# Side-chain swaps in a minibinder against a Lactobacillus PRD domain-containing protein

Our target is a PRD domain-containing protein from Lactobacillus.

Target sequence: MIGLLTETKEKIEVLKKAEKADDKGIRFIQEIDKDFKNSNPYKVEMLLIHLLMVFERAKNNETVDTMPEELWQQITHKKSFSKANKYWKSIQDRVPYKINESEKQYVIMHLVNVISEGND

Starting minibinder: SKEIKELKKELKKDVKDLKNLLKDIRNQAKKLVSGSAEAIVALNIGFKLAIDAIMVIVKRLREIKKAEEEEEKQ

In silico complex, binder last:
């Protein structure tokens, strides 16, 4: 049975102390974590920490550079892309901040990584 | 004083957090096989966390300095 790593909780606490994560965002990633209890916990950590950083940028009306098209095409050709995209669509209405397309693409990249088969 | 002692205890924790984050960055860099975009993104997240941890340390040091100045005034 795998839950949040102690290291993941410590990283969340750093963000809280730095005032770079709020209760809305933290509650959301805690709910998302429940969906990936059988996944590689280090990949889940990367997804959750990245989400908190996405939320902070959205709060501050900051954006990220557009994902290079070549990278996005690699992501869309992964076996787990369809599942990752469906998962995103199932949770996107609960996301506490409005995020743009570039942020969505990077989140889907992390979801593909988390959903991929096995720890291979 | 109790306040300053507690702030220094918190500073120790903040420094430990930074040290652990730097170890994670080093370990992630060792795993960088091909410079894949996924690995580069992970390193960037690690560096952003380290910067945040440094900001926490700076804030704590300012709190300690302010508390020490207040005790000097009585």
């Amino acid at each position: 049975m795998i839950g949040l790593l102690t290291e993941t909780k410590e990283k969340i606490e750093v963000l809280k102390k730095a005032e770079k994560a709020d209760d809305k965002g933290i509650r959301f990633i805690q709910e998302i974590d429940k969906d990936f209890k059988n996944s590689n916990p280090y990949k889940v950590e990367m997804l959750l920490i990245h989400l908190l950083m996405v939320f902070e940028r959205a709060k501050n009306n900051e954006t990220v550079d557009t994902m290079p098209e070549e990278l996005w095409q690699q992501i869309t050709h992964k076996k787990s892309f369809s599942k990752a995209n469906k998962y995103w669509k199932s949770i996107q209405d609960r996301v506490p901040y409005k995020i743009n397309e570039s942020e969505k693409q990077y989140v889907i990249m992390h979801l593909v990584n988390v959903i991929s088969e096995g720890n291979d | 004083s109790k306040e300053i002692k507690e702030l220094k205890k918190e500073l120790k924790k903040d420094v430990k957090d930074l040290k652990n984050l730097l170890k994670d960055i080093r370990n992630q860099a060792k795993k960088l096989v091909s410079g894949s975009a996924e690995a580069i993104v992970a390193l960037n997240i690690g560096f952003k966390l380290a910067i945040d941890a440094i900001m926490v340390i700076v804030k704590r040091l300012r709190e300690i300095k302010k508390a020490e100045e207040e005790e000097e005034k009585q």

Every structure and binding outcome we discuss is a computational estimate, and none has been measured.

## 1. I45M

We begin in the binder's second helix with I45M, and the predicted interface is plausibly far less stable. The original isoleucine rests against target M46 and M53, while the mutant cannot be placed on the target with confidence. Methionine is also hydrophobic, but longer and unbranched, so shape may matter here. The starting design remains our template, the best design so far.

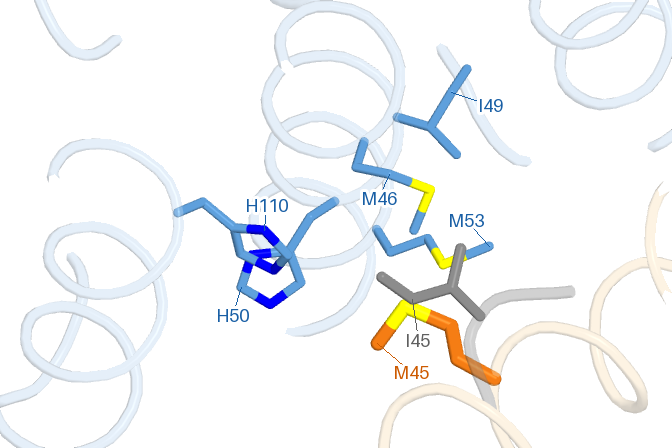
I45M, laid onto the earlier pose near target M46, I49, H50 and M53, with the old side chain gray, the new one orange and target residues blue. In every panel, a dashed line is a polar contact in that particular model; the text follows the consensus of the predictions, so the two can differ.

## 2. A53I

Given A53I, on the same helix, the model expects diminished binding. Alanine only grazes target V14, and with isoleucine there is no reliable pose to inspect. Perhaps the space is too tight for a branched side chain. We keep alanine.

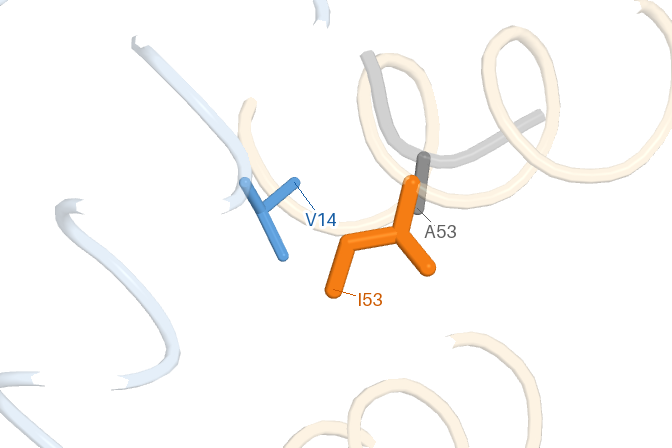
A53I beside target V14.

## 3. I45T

Next comes I45T, whose predicted effect on binding is unfavorable. Threonine holds on to target M53 but loses target M46, and the binder shifts. It is branched like isoleucine, but shorter and polar. Taken with the methionine result, this suggests that the site needs both isoleucine's shape and its nonpolar surface. I45 stays.

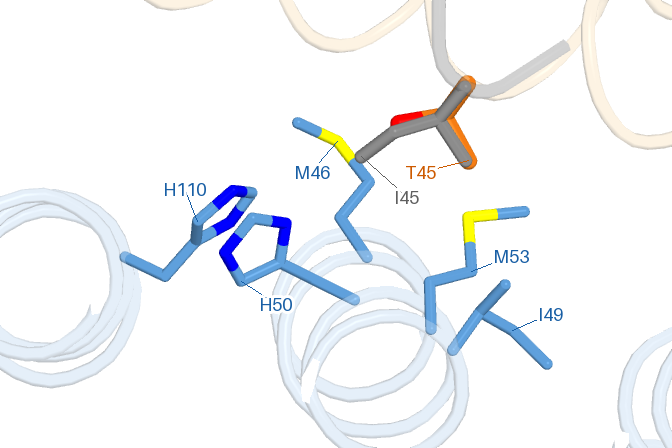
I45T among target M46, I49, H50, M53 and H110.

## 4. K59Y

Judged against the template, K59Y confers diminished predicted binding. This lysine, on the second helix, forms a salt bridge with E19 in a target loop. Tyrosine has no positive charge to offer, which may explain the result, although the mutant's pose is too uncertain to tell. We retain lysine.

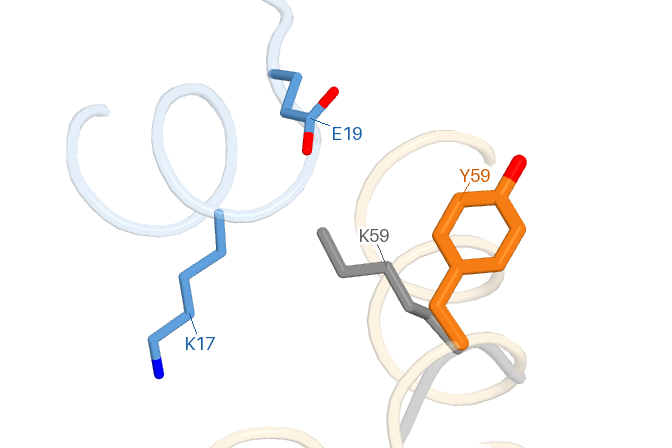
K59Y, laid onto the earlier pose, near target K17 and E19.

## 5. N20R

Over on the first helix, N20R leaves the modelled interface about as stable as before. Asparagine hardly reaches target E10, whereas arginine makes a salt bridge with it. Why no gain? Possibly the pairing only repays the cost of taking both charges away from water. The template is unchanged.

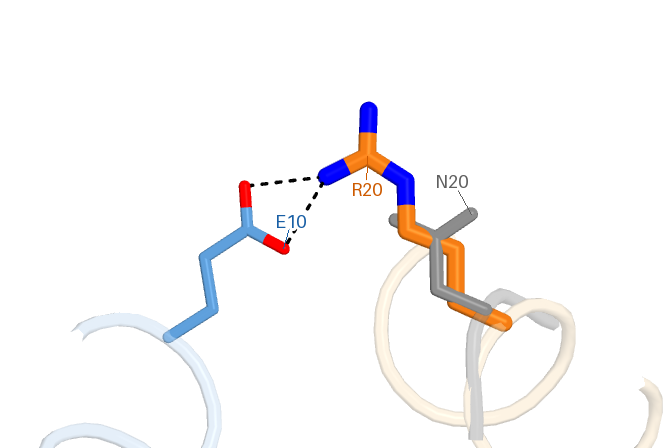
N20R beside target E10.

## 6. L32V

With L32V, also on the first helix, the model expects improved binding. Neither leucine nor the smaller valine makes a consistent contact with the target, so the contacts don't explain this result. The mutant becomes our template.

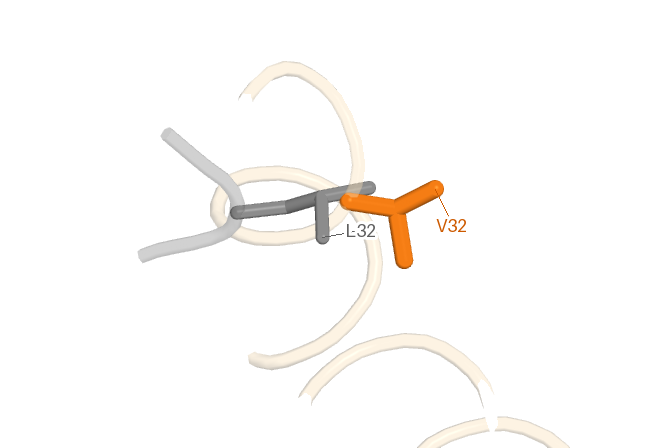
L32V, with no target residue close enough to be drawn.

## 7. A42Y

For A42Y, on the second helix, the predicted effect is favorable. Alanine just brushes target M46. Tyrosine lies against the target's own Y42, M46 and H110, and hydrogen-bonds to target N113. It seems to fill available space, with a ring for packing and a hydroxyl for polar contact.

The surroundings adjust too. Binder Q28 meets target Y42, binder I45 picks up target M46, and binder D17 is no longer close to the like charge of target E10. We carry the swap forward.

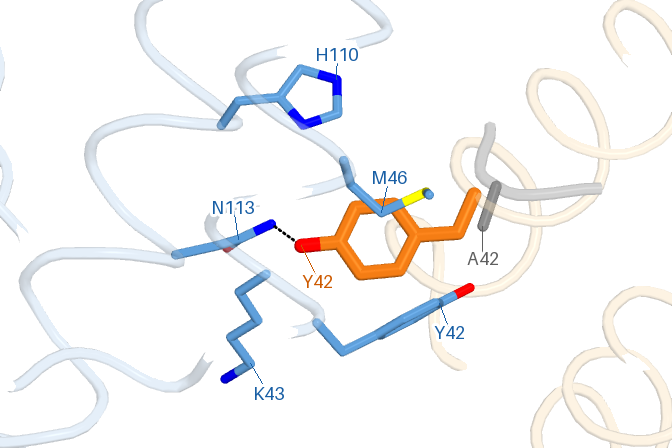
A42Y among target Y42, K43, M46, H110 and N113.

## 8. L49F

Compared with this template, L49F confers greatly diminished predicted binding. Leucine, on the second helix, nestles among target K11, L15, I49 and M53. Phenylalanine touches all of these and target V14 besides, but binder Y42 loses target Y42, and binder K48 loses target M53. The rigid ring may fit poorly enough to disturb its neighbors, so touching more residues need not help. Leucine stays.

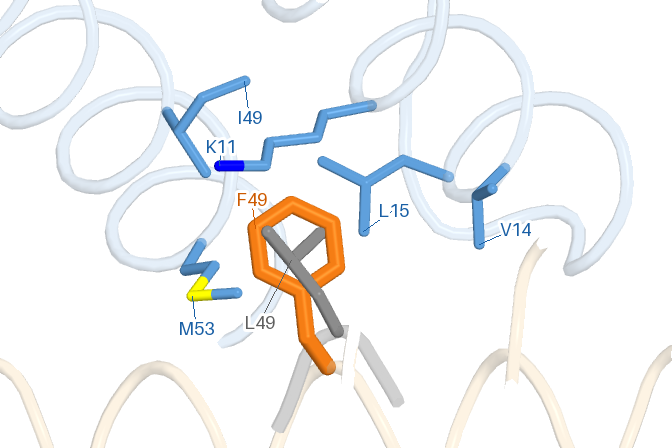
L49F among target K11, V14, L15, I49 and M53.

## 9. A37P

After A37P, the computed interface is plausibly more stable. Here, early in the second helix, alanine lightly touches target L71, and proline lightly touches target Q74. Such faint contacts explain little. Proline is often comfortable in a helix's first turn and might steady the backbone. It joins the template.

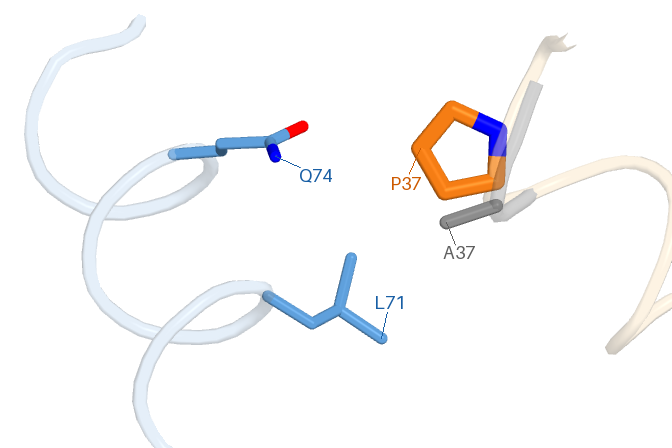
A37P near target L71 and Q74.

## 10. K48E

Given K48E, the model expects essentially unaltered binding. This second-helix lysine lies against target M53, close to the like charge of target R57. Glutamate keeps the packing and makes a salt bridge with that arginine. However, binder D52 loses its bridge to target K20, so the changes may cancel. We keep lysine.

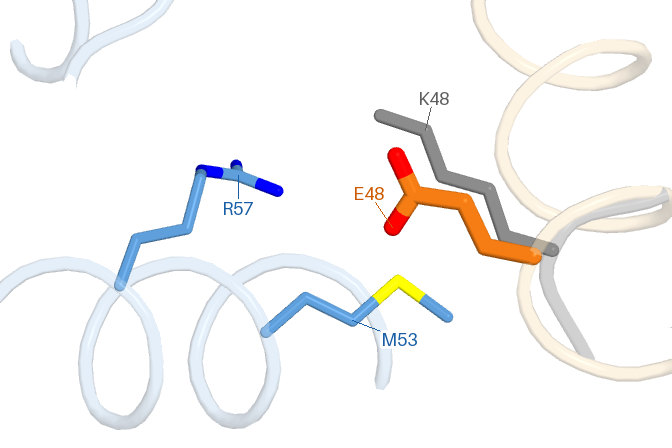
K48E beside target M53 and R57.

## 11. D52A

One helical turn along, D52A has a favorable predicted effect. Aspartate sits against target A18 and pairs with target K20. Alanine gives up the salt bridge and only skims target V14, L15, A18 and K20, while binder M55 now settles against target K20. A small, neutral side chain may suit this largely nonpolar patch better than a carboxylate does. This is our new template.

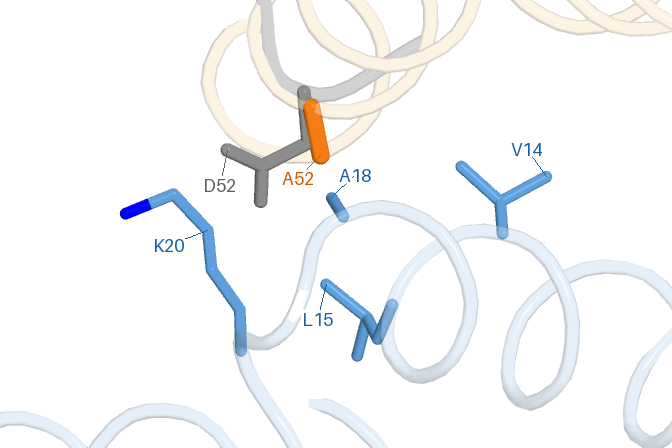
D52A near target V14, L15, A18 and K20.

## 12. K48E

Judged against the template that now carries A52, K48E confers diminished predicted binding. Glutamate still rests on target M53, but this time makes no bridge to target R57. Binder E38 also loses its bridge to target K78, although binder V41 gains target Y106 and binder I45 gains target I49. The charge reversal has helped in neither background, and its effect apparently depends on the rest of the interface. K48 stays.

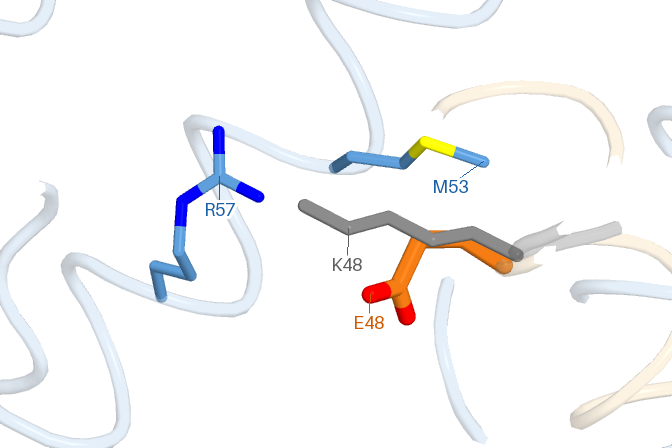
K48E near target M53 and R57.

## 13. E38N

With E38N, early in the second helix, the predicted interface is about as stable as before. Glutamate pairs with target K78 and leans on target M109. The shorter, neutral asparagine instead hydrogen-bonds to target N113, and binder I45 loses touch with target H50. One polar contact seems able to substitute for another here. We stay with glutamate.

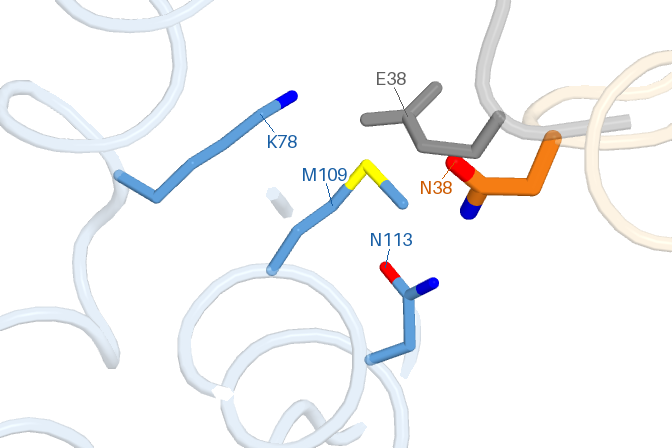
E38N near target K78, M109 and N113.

## 14. L49F

Given L49F on the current template, the model expects greatly diminished binding. The ring again adds target V14 to leucine's partners, and binder V41 gains target Y106. Notice that the neighboring losses we saw earlier do not recur, so the contacts alone don't explain the penalty. A poor fit of the ring itself is plausible. We keep leucine.

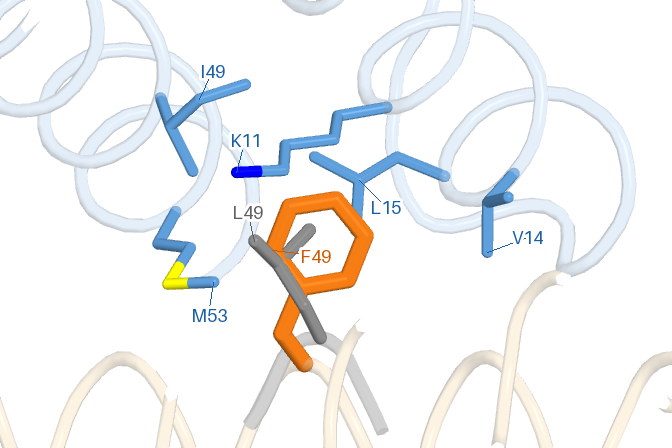
L49F surrounded by target K11, V14, L15, I49 and M53.

## 15. D14E

Back on the first helix, D14E is predicted to be roughly neutral for binding. Both acids form a salt bridge with target K17, and in the mutant binder E10 pairs with that lysine too. The flexible lysine apparently accommodates either length, and an extra partner adds little. The template stands.

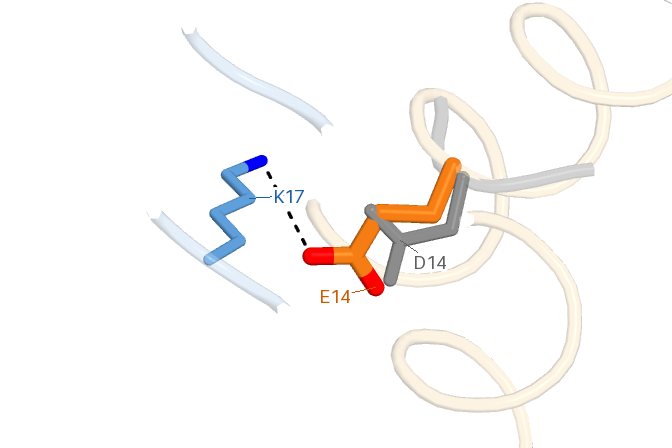
D14E beside target K17.

## 16. L49Q

Relative to the template, L49Q confers greatly diminished predicted binding. Glutamine hydrogen-bonds to the backbone of target K11 and still touches target L15, but gives up leucine's packing on target K11, I49 and M53. Binder D24 also comes near the like charge of target E7, while binder V41 gains target Y106. Together with phenylalanine, this suggests a site that needs a nonpolar side chain of leucine's size and shape. L49 stays.

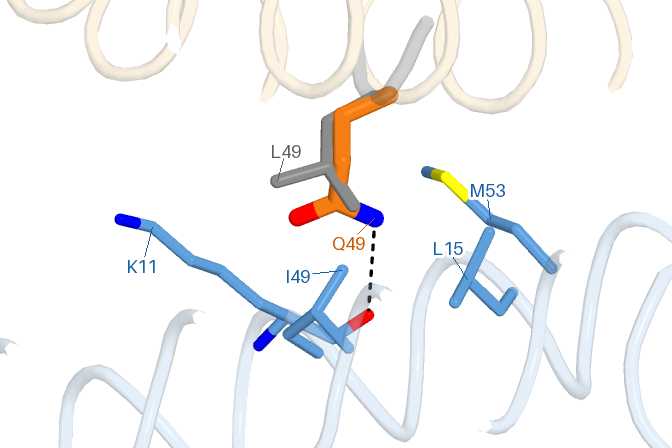
L49Q among target K11, L15, I49 and M53.

## 17. V41S

After V41S, on the second helix, the modelled interface is about as stable as before. Valine's packing on target M109 gives way to a hydrogen bond between serine and target H110. Binder E38 trades target K78 and M109 for target N113, and binder I45 gains target I49. These exchanges appear to balance, and we keep valine.

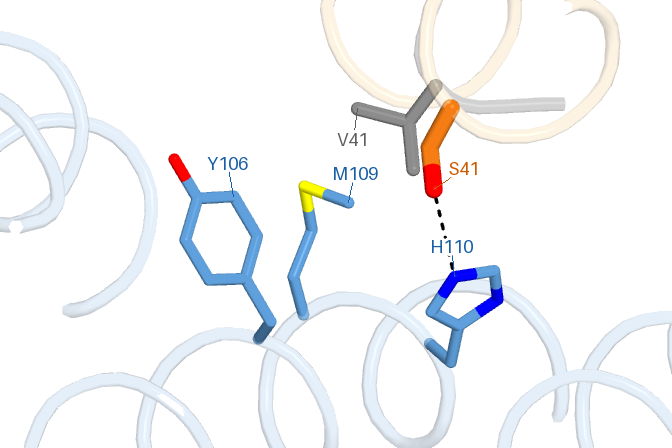
V41S near target Y106, M109 and H110.

## What this target wants from a binder

The best design carries L32V, A37P, A42Y and D52A. It is predicted to bind far better than the starting design, and its interface is modelled with confidence.

Final sequence: SKEIKELKKELKKDVKDLKNLLKDIRNQAKKVVSGSPEAIVYLNIGFKLAIAAIMVIVKRLREIKKAEEEEEKQ

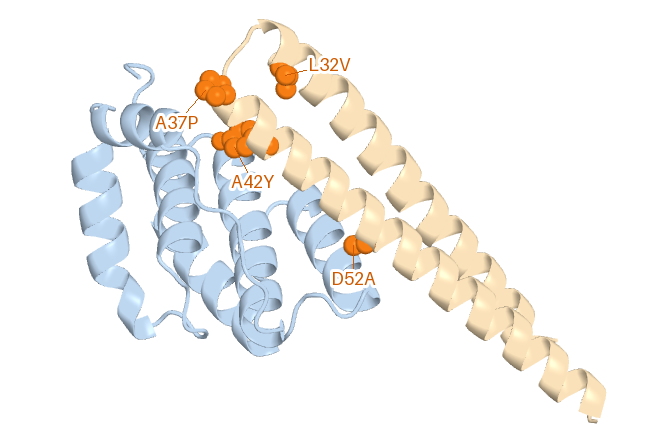
The final complex, with the target pale blue, the binder pale orange and the side chains that differ from the start as orange spheres.

So what do the predictions favor? Above all, they favor well-fitted hydrophobic side chains on the binder's second helix: I45 against target M46, H50 and M53, and L49 among target K11, L15, I49 and M53. Beside these, they favor tyrosine at binder position 42, packing on target Y42, M46 and H110 and hydrogen-bonding to target N113. Small alanines are preferred at binder positions 52 and 53. Binder V32 and P37 also help in the model, for less clear reasons.

Around this core, the predictions favor keeping binder K59 opposite target E19. Binder D14 and D24 pair with target K17 and K11, and either acid serves at position 14. Binder positions 20, 38 and 41 tolerate the polar alternatives tried, without gain.

The predictions argue against reshaping binder I45 or L49, making either polar, or putting a bulky branch at position 53. They also discourage adding charges merely to create salt bridges: neither N20R nor K48E improves predicted binding, while removing the charge at binder position 52 does.